# Mutating a minibinder against kinesin light chain

The target is kinesin light chain from leotiomyceta.

Target sequence: MANLASTYWNQGRWKEAEDLGVLVMETRKRVLGHEHPDTLLSMANLAVTLKQLGRSYEAVRLLEECVTLRGQVLGIEHPDTTSCSTALLEWQVET

Starting binder: SEWERADEQLKFLLRLIAVVAKRPDLNKKHLKVFDILAELVLGYMGGGLPPKSFAEEKLNQVAAILEEIKNPEIDKKFEEFKKLVN

Folding the sequences together gives this model.
Amino acid sequence: MANLASTYWNQGRWKEAEDLGVLVMETRKRVLGHEHPDTLLSMANLAVTLKQLGRSYEAVRLLEECVTLRGQVLGIEHPDTTSCSTALLEWQVET
Amino acid sequence: SEWERADEQLKFLLRLIAVVAKRPDLNKKHLKVFDILAELVLGYMGGGLPPKSFAEEKLNQVAAILEEIKNPEIDKKFEEFKKLVN
């Protein structure tokens, strides 16, 4: 679970990271579209941030959306889709 | 202290990012500015001020794009941020 975001946020910056992550995701949705790879990446990154904050229900819902869209755009067997779906299964078992 | 200066600069930077992102006429130039400013935010996440040359490089990249956008509100906030950095 410790990925590139976790050590970075340890300084009490988790709320600011969430606020930026939401802003990044929403902005990319408006400019690039809902299914754009960069939009989906920001969606997955935000889900990780929410998970770190202990907001697992919200994190699972967001990651489910990301998996669905990546599956539609890239295919269910694409590495980016399977990495998301693997994390999603782990998170669902924990809730 | 250095931590207080970094905190003040980070909070101002996040407000500047929000001003850019909330434009009703948001386009790819605004997104490019937004992305560069977000990279600069990462420089503060180590808990202090980013390296001066890194910050200057990012500010110069933003300034070039803002000359094409020419939005007075963004320009004013950006100049205020530059003063905080220097």
């Amino acid at each position: 679970m410790a990925n590139l975001a976790s050590t970075y946020w340890n300084q009490g910056r988790w709320k600011e990271a969430e606020d930026l992550g939401v802003l990044v995701m929403e902005t990319r949705k408006r400019v690039l579209g809902h299914e754009h790879p960069d939009t989906l990446l920001s969606m997955a990154n935000l889900a990780v941030t929410l998970k770190q904050l202990g907001r697992s229900y919200e994190a699972v819902r967001l990651l489910e959306e990301c998996v669905t869209l990546r599956g539609q755009v890239l295919g269910i067997e694409h590495p980016d889709t399977t990495s998301c779906s693997t994390a999603l299964l782990e998170w669902q078992v924990e809730t | 202290s250095e931590w207080e200066r970094a905190d003040e600069q980070l909070k101002f930077l996040l407000r500047l990012i929000a001003v850019v992102a909330k434009r009703p006429d948001l386009n790819k130039k605004h997104l490019k500015v937004f992305d560069i400013l977000a990279e600069l935010v990462l420089g503060y996440m180590g808990g202090g001020l980013p390296p001066k040359s890194f910050a200057e490089e990012k500010l110069n990249q933003v300034a070039a794009i803002l000359e094409e956008i020419k939005n007075p509100e963004i320009d004013k906030k950006f100049e205020e941020f530059k003063k905080l950095v220097n």

Every structure and effect on binding described here comes from computation, not from an experiment.

## K77→Y

What happens when K77, in the binder's fourth helix and without lasting target contact, becomes tyrosine?

Predicted binding is about the same, so the starting design remains the reference, the best so far. Y77 also stays clear of the target, which probably explains the indifference, although binder K28 picks up a contact with target L32.

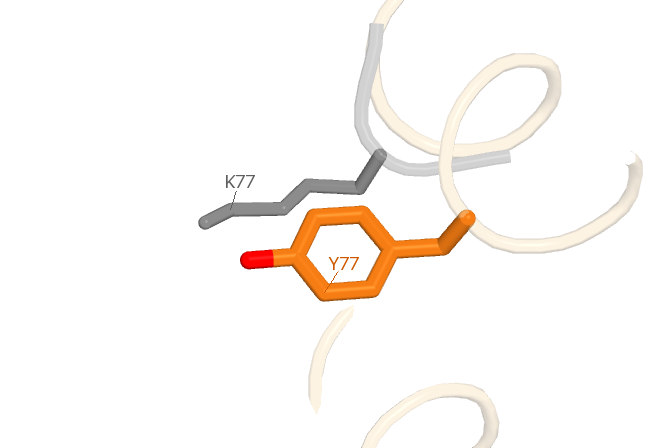
K77→Y is shown with the old side chain gray and the new one orange; target residues, blue in close-ups, are too distant to appear. Here and below, any dashes link polar atoms that lie close in one sampled model; some don't hold up in repeat predictions, and the text doesn't count them.

## F34→H

Binder F34, in helix 2, rests against target L23 and V24. How does histidine fare there?

It comes out level in the prediction and is not kept. The model cannot place H34 reliably, but the tie suggests that the phenyl ring is not essential.

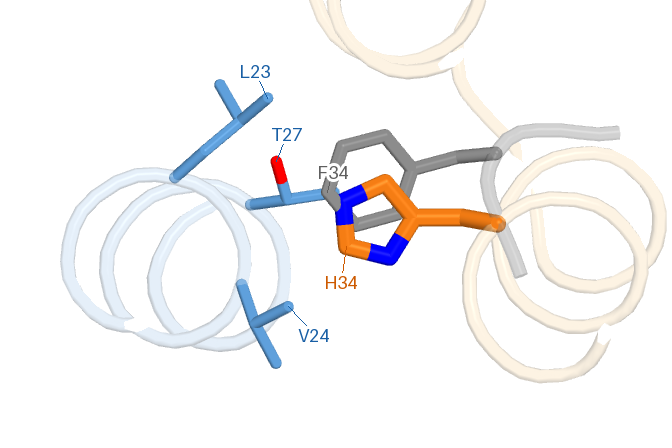
F34→H is shown with target L23, V24 and T27.

## A18→P

Binder A18, in helix 1, grazes target L23. What does proline do here?

The variant is predicted to bind worse and is dropped. Its pose is uncertain, but proline lacks the backbone NH needed for helical hydrogen bonding and may distort helix 1.

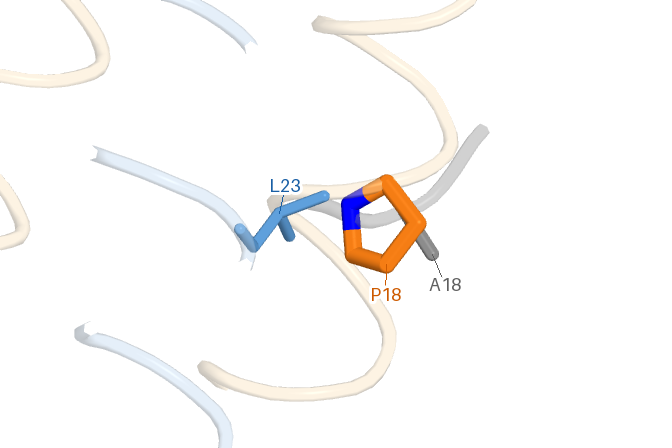
A18→P is shown beside target L23.

## L42→Q

Does it matter if binder L42, in helix 2 with no persistent target contact, becomes glutamine?

By the model, binding is about as likely as before, and the reference stands. Q42 finds no regular partner either, so this position seems to tolerate a polar side chain.

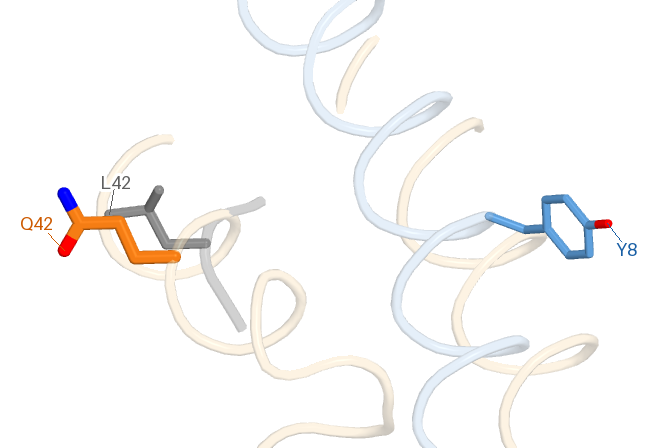
L42→Q is shown with target Y8.

## L26→E and L42→H

Binder loop residue L26 lies against target T27 and V31, while binder L42 has no regular partner. What if they become glutamate and histidine, respectively?

The pair comes out ahead in the prediction and enters the reference. Neither new residue holds a consistent target contact, so the contacts do not explain the gain, and this step cannot credit either mutation alone.

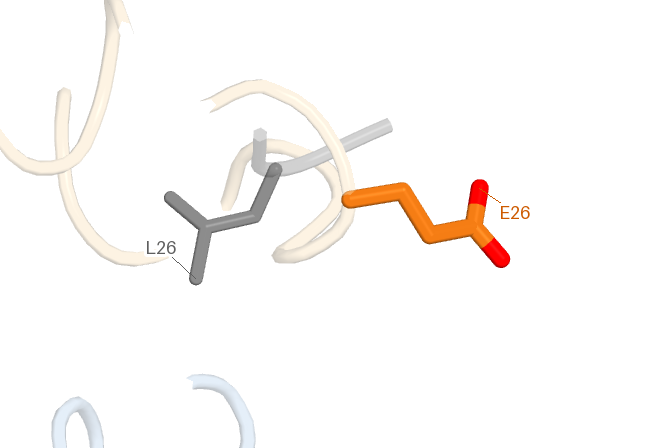
L26→E is shown with the old binder overlaid on the new pose and no target residue near enough to draw.

## A21→L

In the reference, binder A21 in helix 1 makes a backbone hydrogen bond to target R30. What follows from putting leucine there?

The design is less likely to bind, by the model, so alanine stays. No dependable pose emerges for L21. A larger side chain adds nothing to a backbone bond and may crowd the target helix.

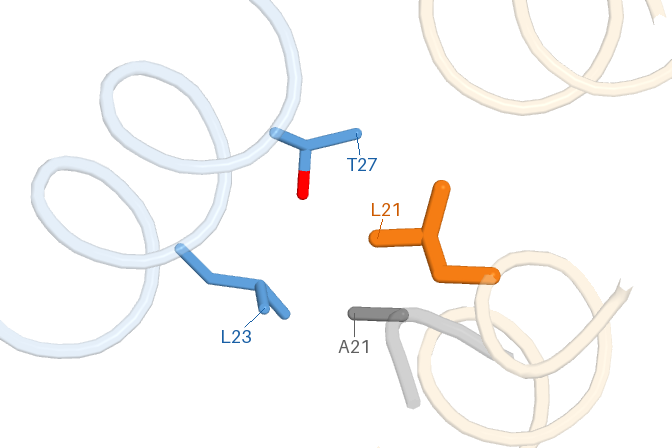
A21→L is shown with target L23 and T27.

## D35→E

Binder D35, in helix 2, forms a salt bridge with target R28. How does glutamate compare?

It falls far behind in the prediction, and D35 is retained. The new contacts are uncertain. Since the charge is unchanged, the likely problem is the extra methylene group, which could put the carboxylate out of register with the arginine.

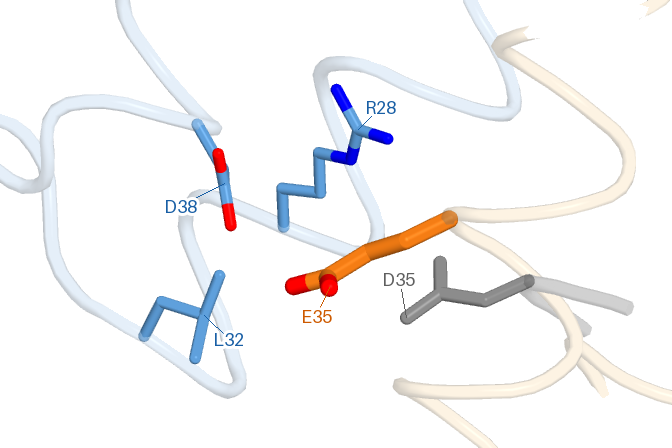
D35→E is shown with target R28, L32 and D38.

## L14→V

Binder L14, in helix 1, sits against target E16 and L20. What is the effect of valine?

Predicted binding is worse, so leucine remains. V14 cannot be placed with confidence. Valine is shorter and less suited to helices, so it may lose reach toward target L20 or unsettle helix 1.

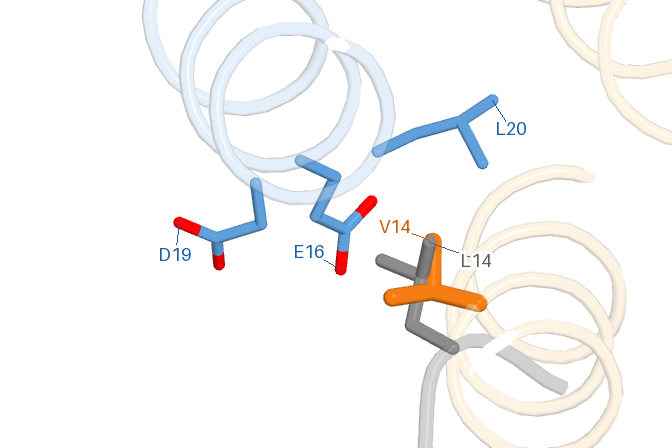
L14→V is shown with target E16, D19 and L20.

## L31→S

What if binder L31, which meets target V31 and L32 from helix 2, becomes serine?

By the model, the variant is far less likely to bind, and it is discarded. Its geometry is unresolved, but a small polar serine probably cannot cover those hydrophobic target residues as leucine does.

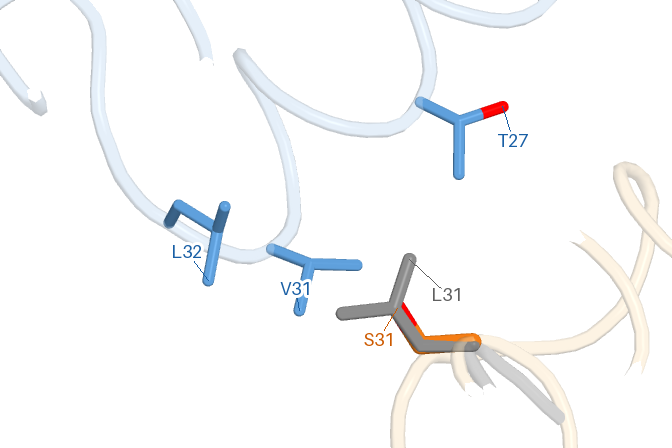
L31→S is shown with target T27, V31 and L32, the variant overlaid on the earlier design's pose.

## L10→R

Binder L10, in helix 1, touches target R13 and E16. How does arginine fare between them?

It is predicted to bind better and joins the reference. R10 forms a salt bridge with target E16 and still lies against target R13, despite their like charges. The bridge plausibly outweighs that repulsion. Elsewhere, binder D7 is no longer close to the like-charged target E16, binder A6 and D7 lose contact with target W9, and binder K28 reaches target L32.

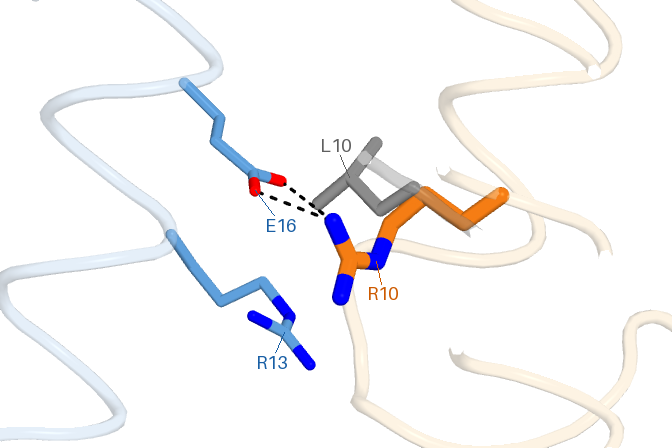
L10→R is shown with target R13 and E16.

## F34→V

Binder F34 now contacts target L23, V24 and T27. What comes of replacing it with valine?

The mutation comes out ahead in the prediction and is carried forward. V34 only brushes target V24, but binder E26 gains a salt bridge with target R30 and a contact with target V31, and binder L31 reaches target T27. Binder D25 and K28 lose target V31 and L32, respectively. Removing the bulky ring may let this region settle more closely against the target.

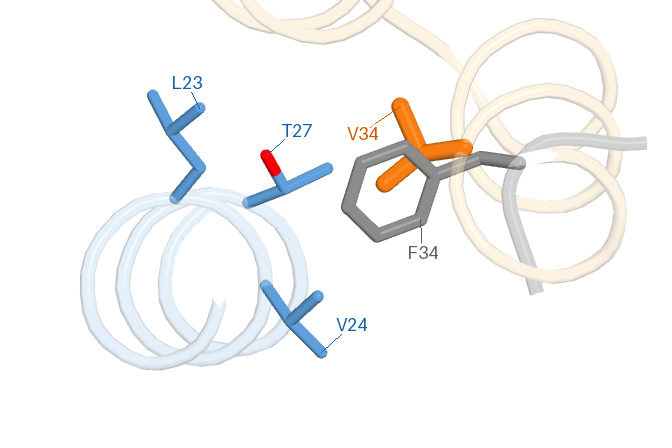
F34→V is shown with target L23, V24 and T27.

## V20→A

Binder V20, in helix 1, has no sustained target contact. Does trimming it to alanine change anything?

The design is predicted to bind worse, so valine is kept. A20 has no target partner either, yet binder E26 loses its contacts with target R30 and V31. V20 may therefore help position the loop from within the binder.

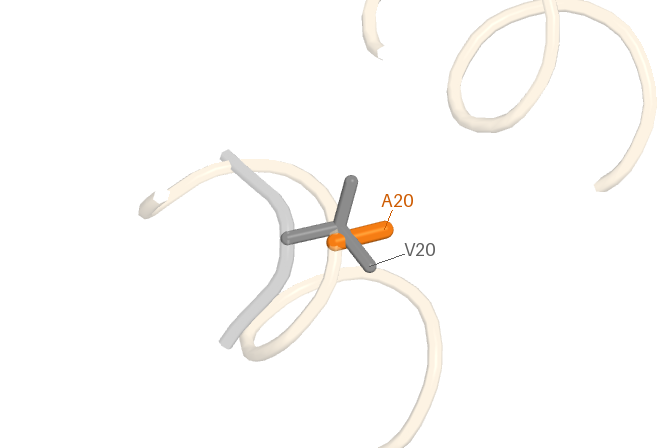
V20→A is shown with no target residue in drawing range.

## V34→D

How does aspartate fare in place of binder V34, which lightly touches target V24?

It lands far behind in the prediction, and V34 stays. The model offers no trustworthy placement for D34. Phenylalanine, histidine and valine are all tolerated here, so the likely cost is burying a negative charge against a largely nonpolar surface.

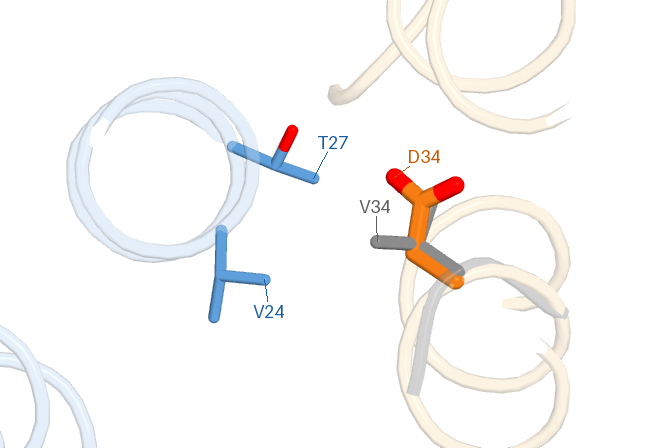
V34→D is shown with target V24 and T27, the variant superimposed on the earlier design's pose.

## K11→D

Binder K11, in helix 1, just reaches target E16. What happens when aspartate reverses its charge?

Binding becomes less likely, by the model, and the reference keeps lysine. D11 sits near target E16, so repulsion between the carboxylates is the probable cause.

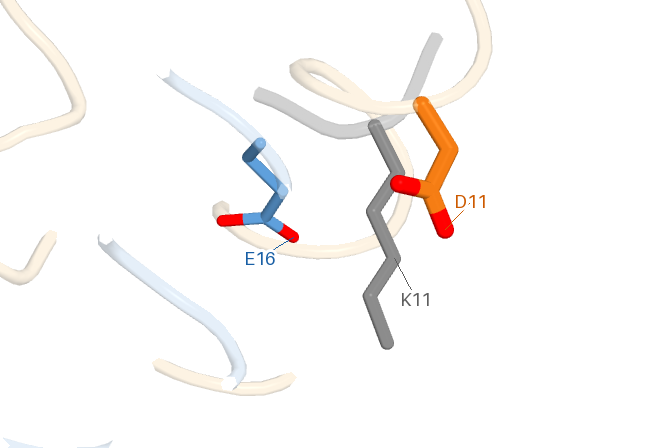
K11→D is shown beside target E16.

## A18→F and V41→E

Binder A18 contacts target L23, and binder V41, in helix 2, contacts target L20. What if they become phenylalanine and glutamate, respectively?

The pair is predicted to bind far worse, and neither is kept. Both side chains have uncertain positions. The ring may be too bulky, or the charge unwelcome beside a leucine, but their effects cannot be separated.

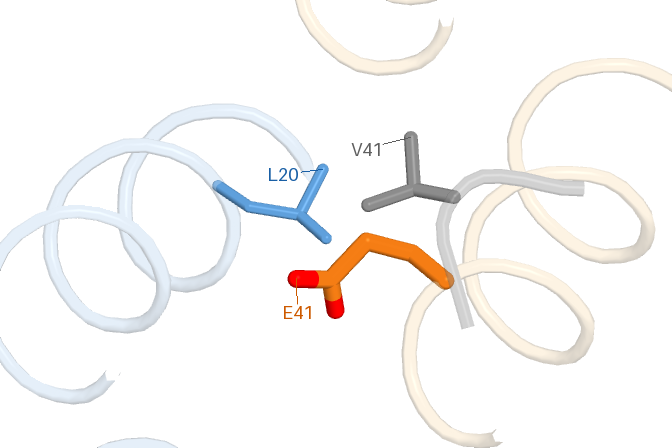
V41→E is shown beside target L20.

## E26→L

In the reference, binder E26 hydrogen-bonds to target T27, forms a salt bridge with target R30 and touches target V31. What does a return to leucine do?

The design is more likely to bind, by the model, and becomes the reference. L26 nestles against the same target residues, and binder R23 gains a backbone hydrogen bond to target R30. Nonpolar packing may be worth more here than polar bonds that compete with water. Glutamate arrived together with H42, before the changes at positions 10 and 34, so it may never have helped, or its value may depend on its surroundings.

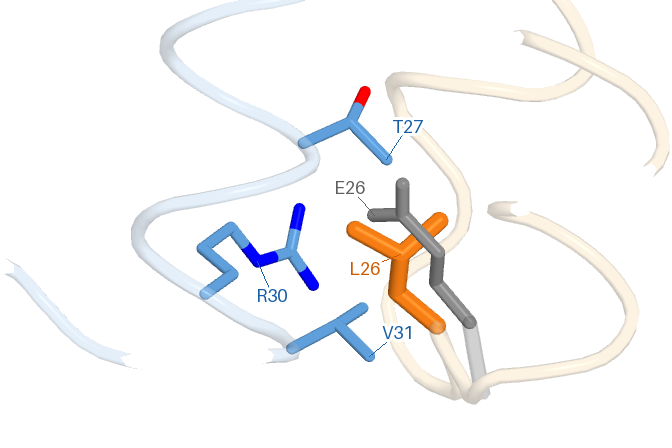
E26→L is shown with target T27, R30 and V31.

## L10→R, F34→V and L42→H together

The best design overall carries these three mutations and is predicted to bind far better than the start.

Final binder: SEWERADEQRKFLLRLIAVVAKRPDLNKKHLKVVDILAELVHGYMGGGLPPKSFAEEKLNQVAAILEEIKNPEIDKKFEEFKKLVN

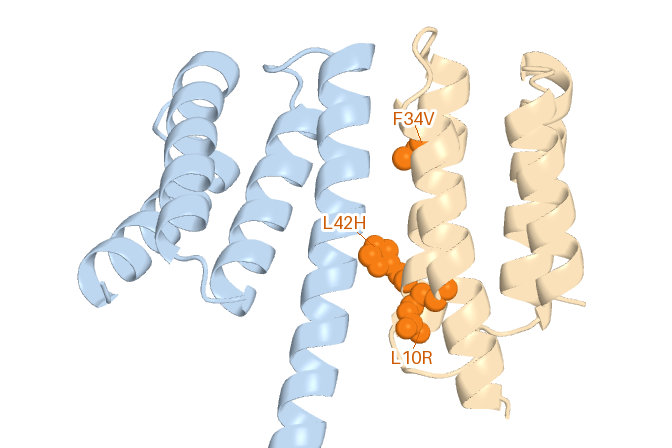
The whole final complex is shown with the target pale blue, the binder pale orange and the side chains that differ from the start as orange spheres.

What does this target want from a binder?

The predictions favor a hydrophobic face along target L20, L23, V24, V31 and L32, with side chains of fitting size. On the binder, that means leucine at 14, 26 and 31, valine at 34, and alanine at 18 and 21. Binder I17, A38 and V41 also line this face, though none is tested alone, and binder V20 seems to help indirectly.

Charge pairs flank the face. The model prefers binder R10 opposite target E16, and binder D35, with its short side chain, opposite target R28. Binder positions 42 and 77 appear tolerant, and the separate contribution of H42 is unknown.

The predictions argue against proline at binder position 18, extra bulk at 21, smaller side chains at 14, 20 or 31, glutamate at 35, and negative charge at 11 or 34.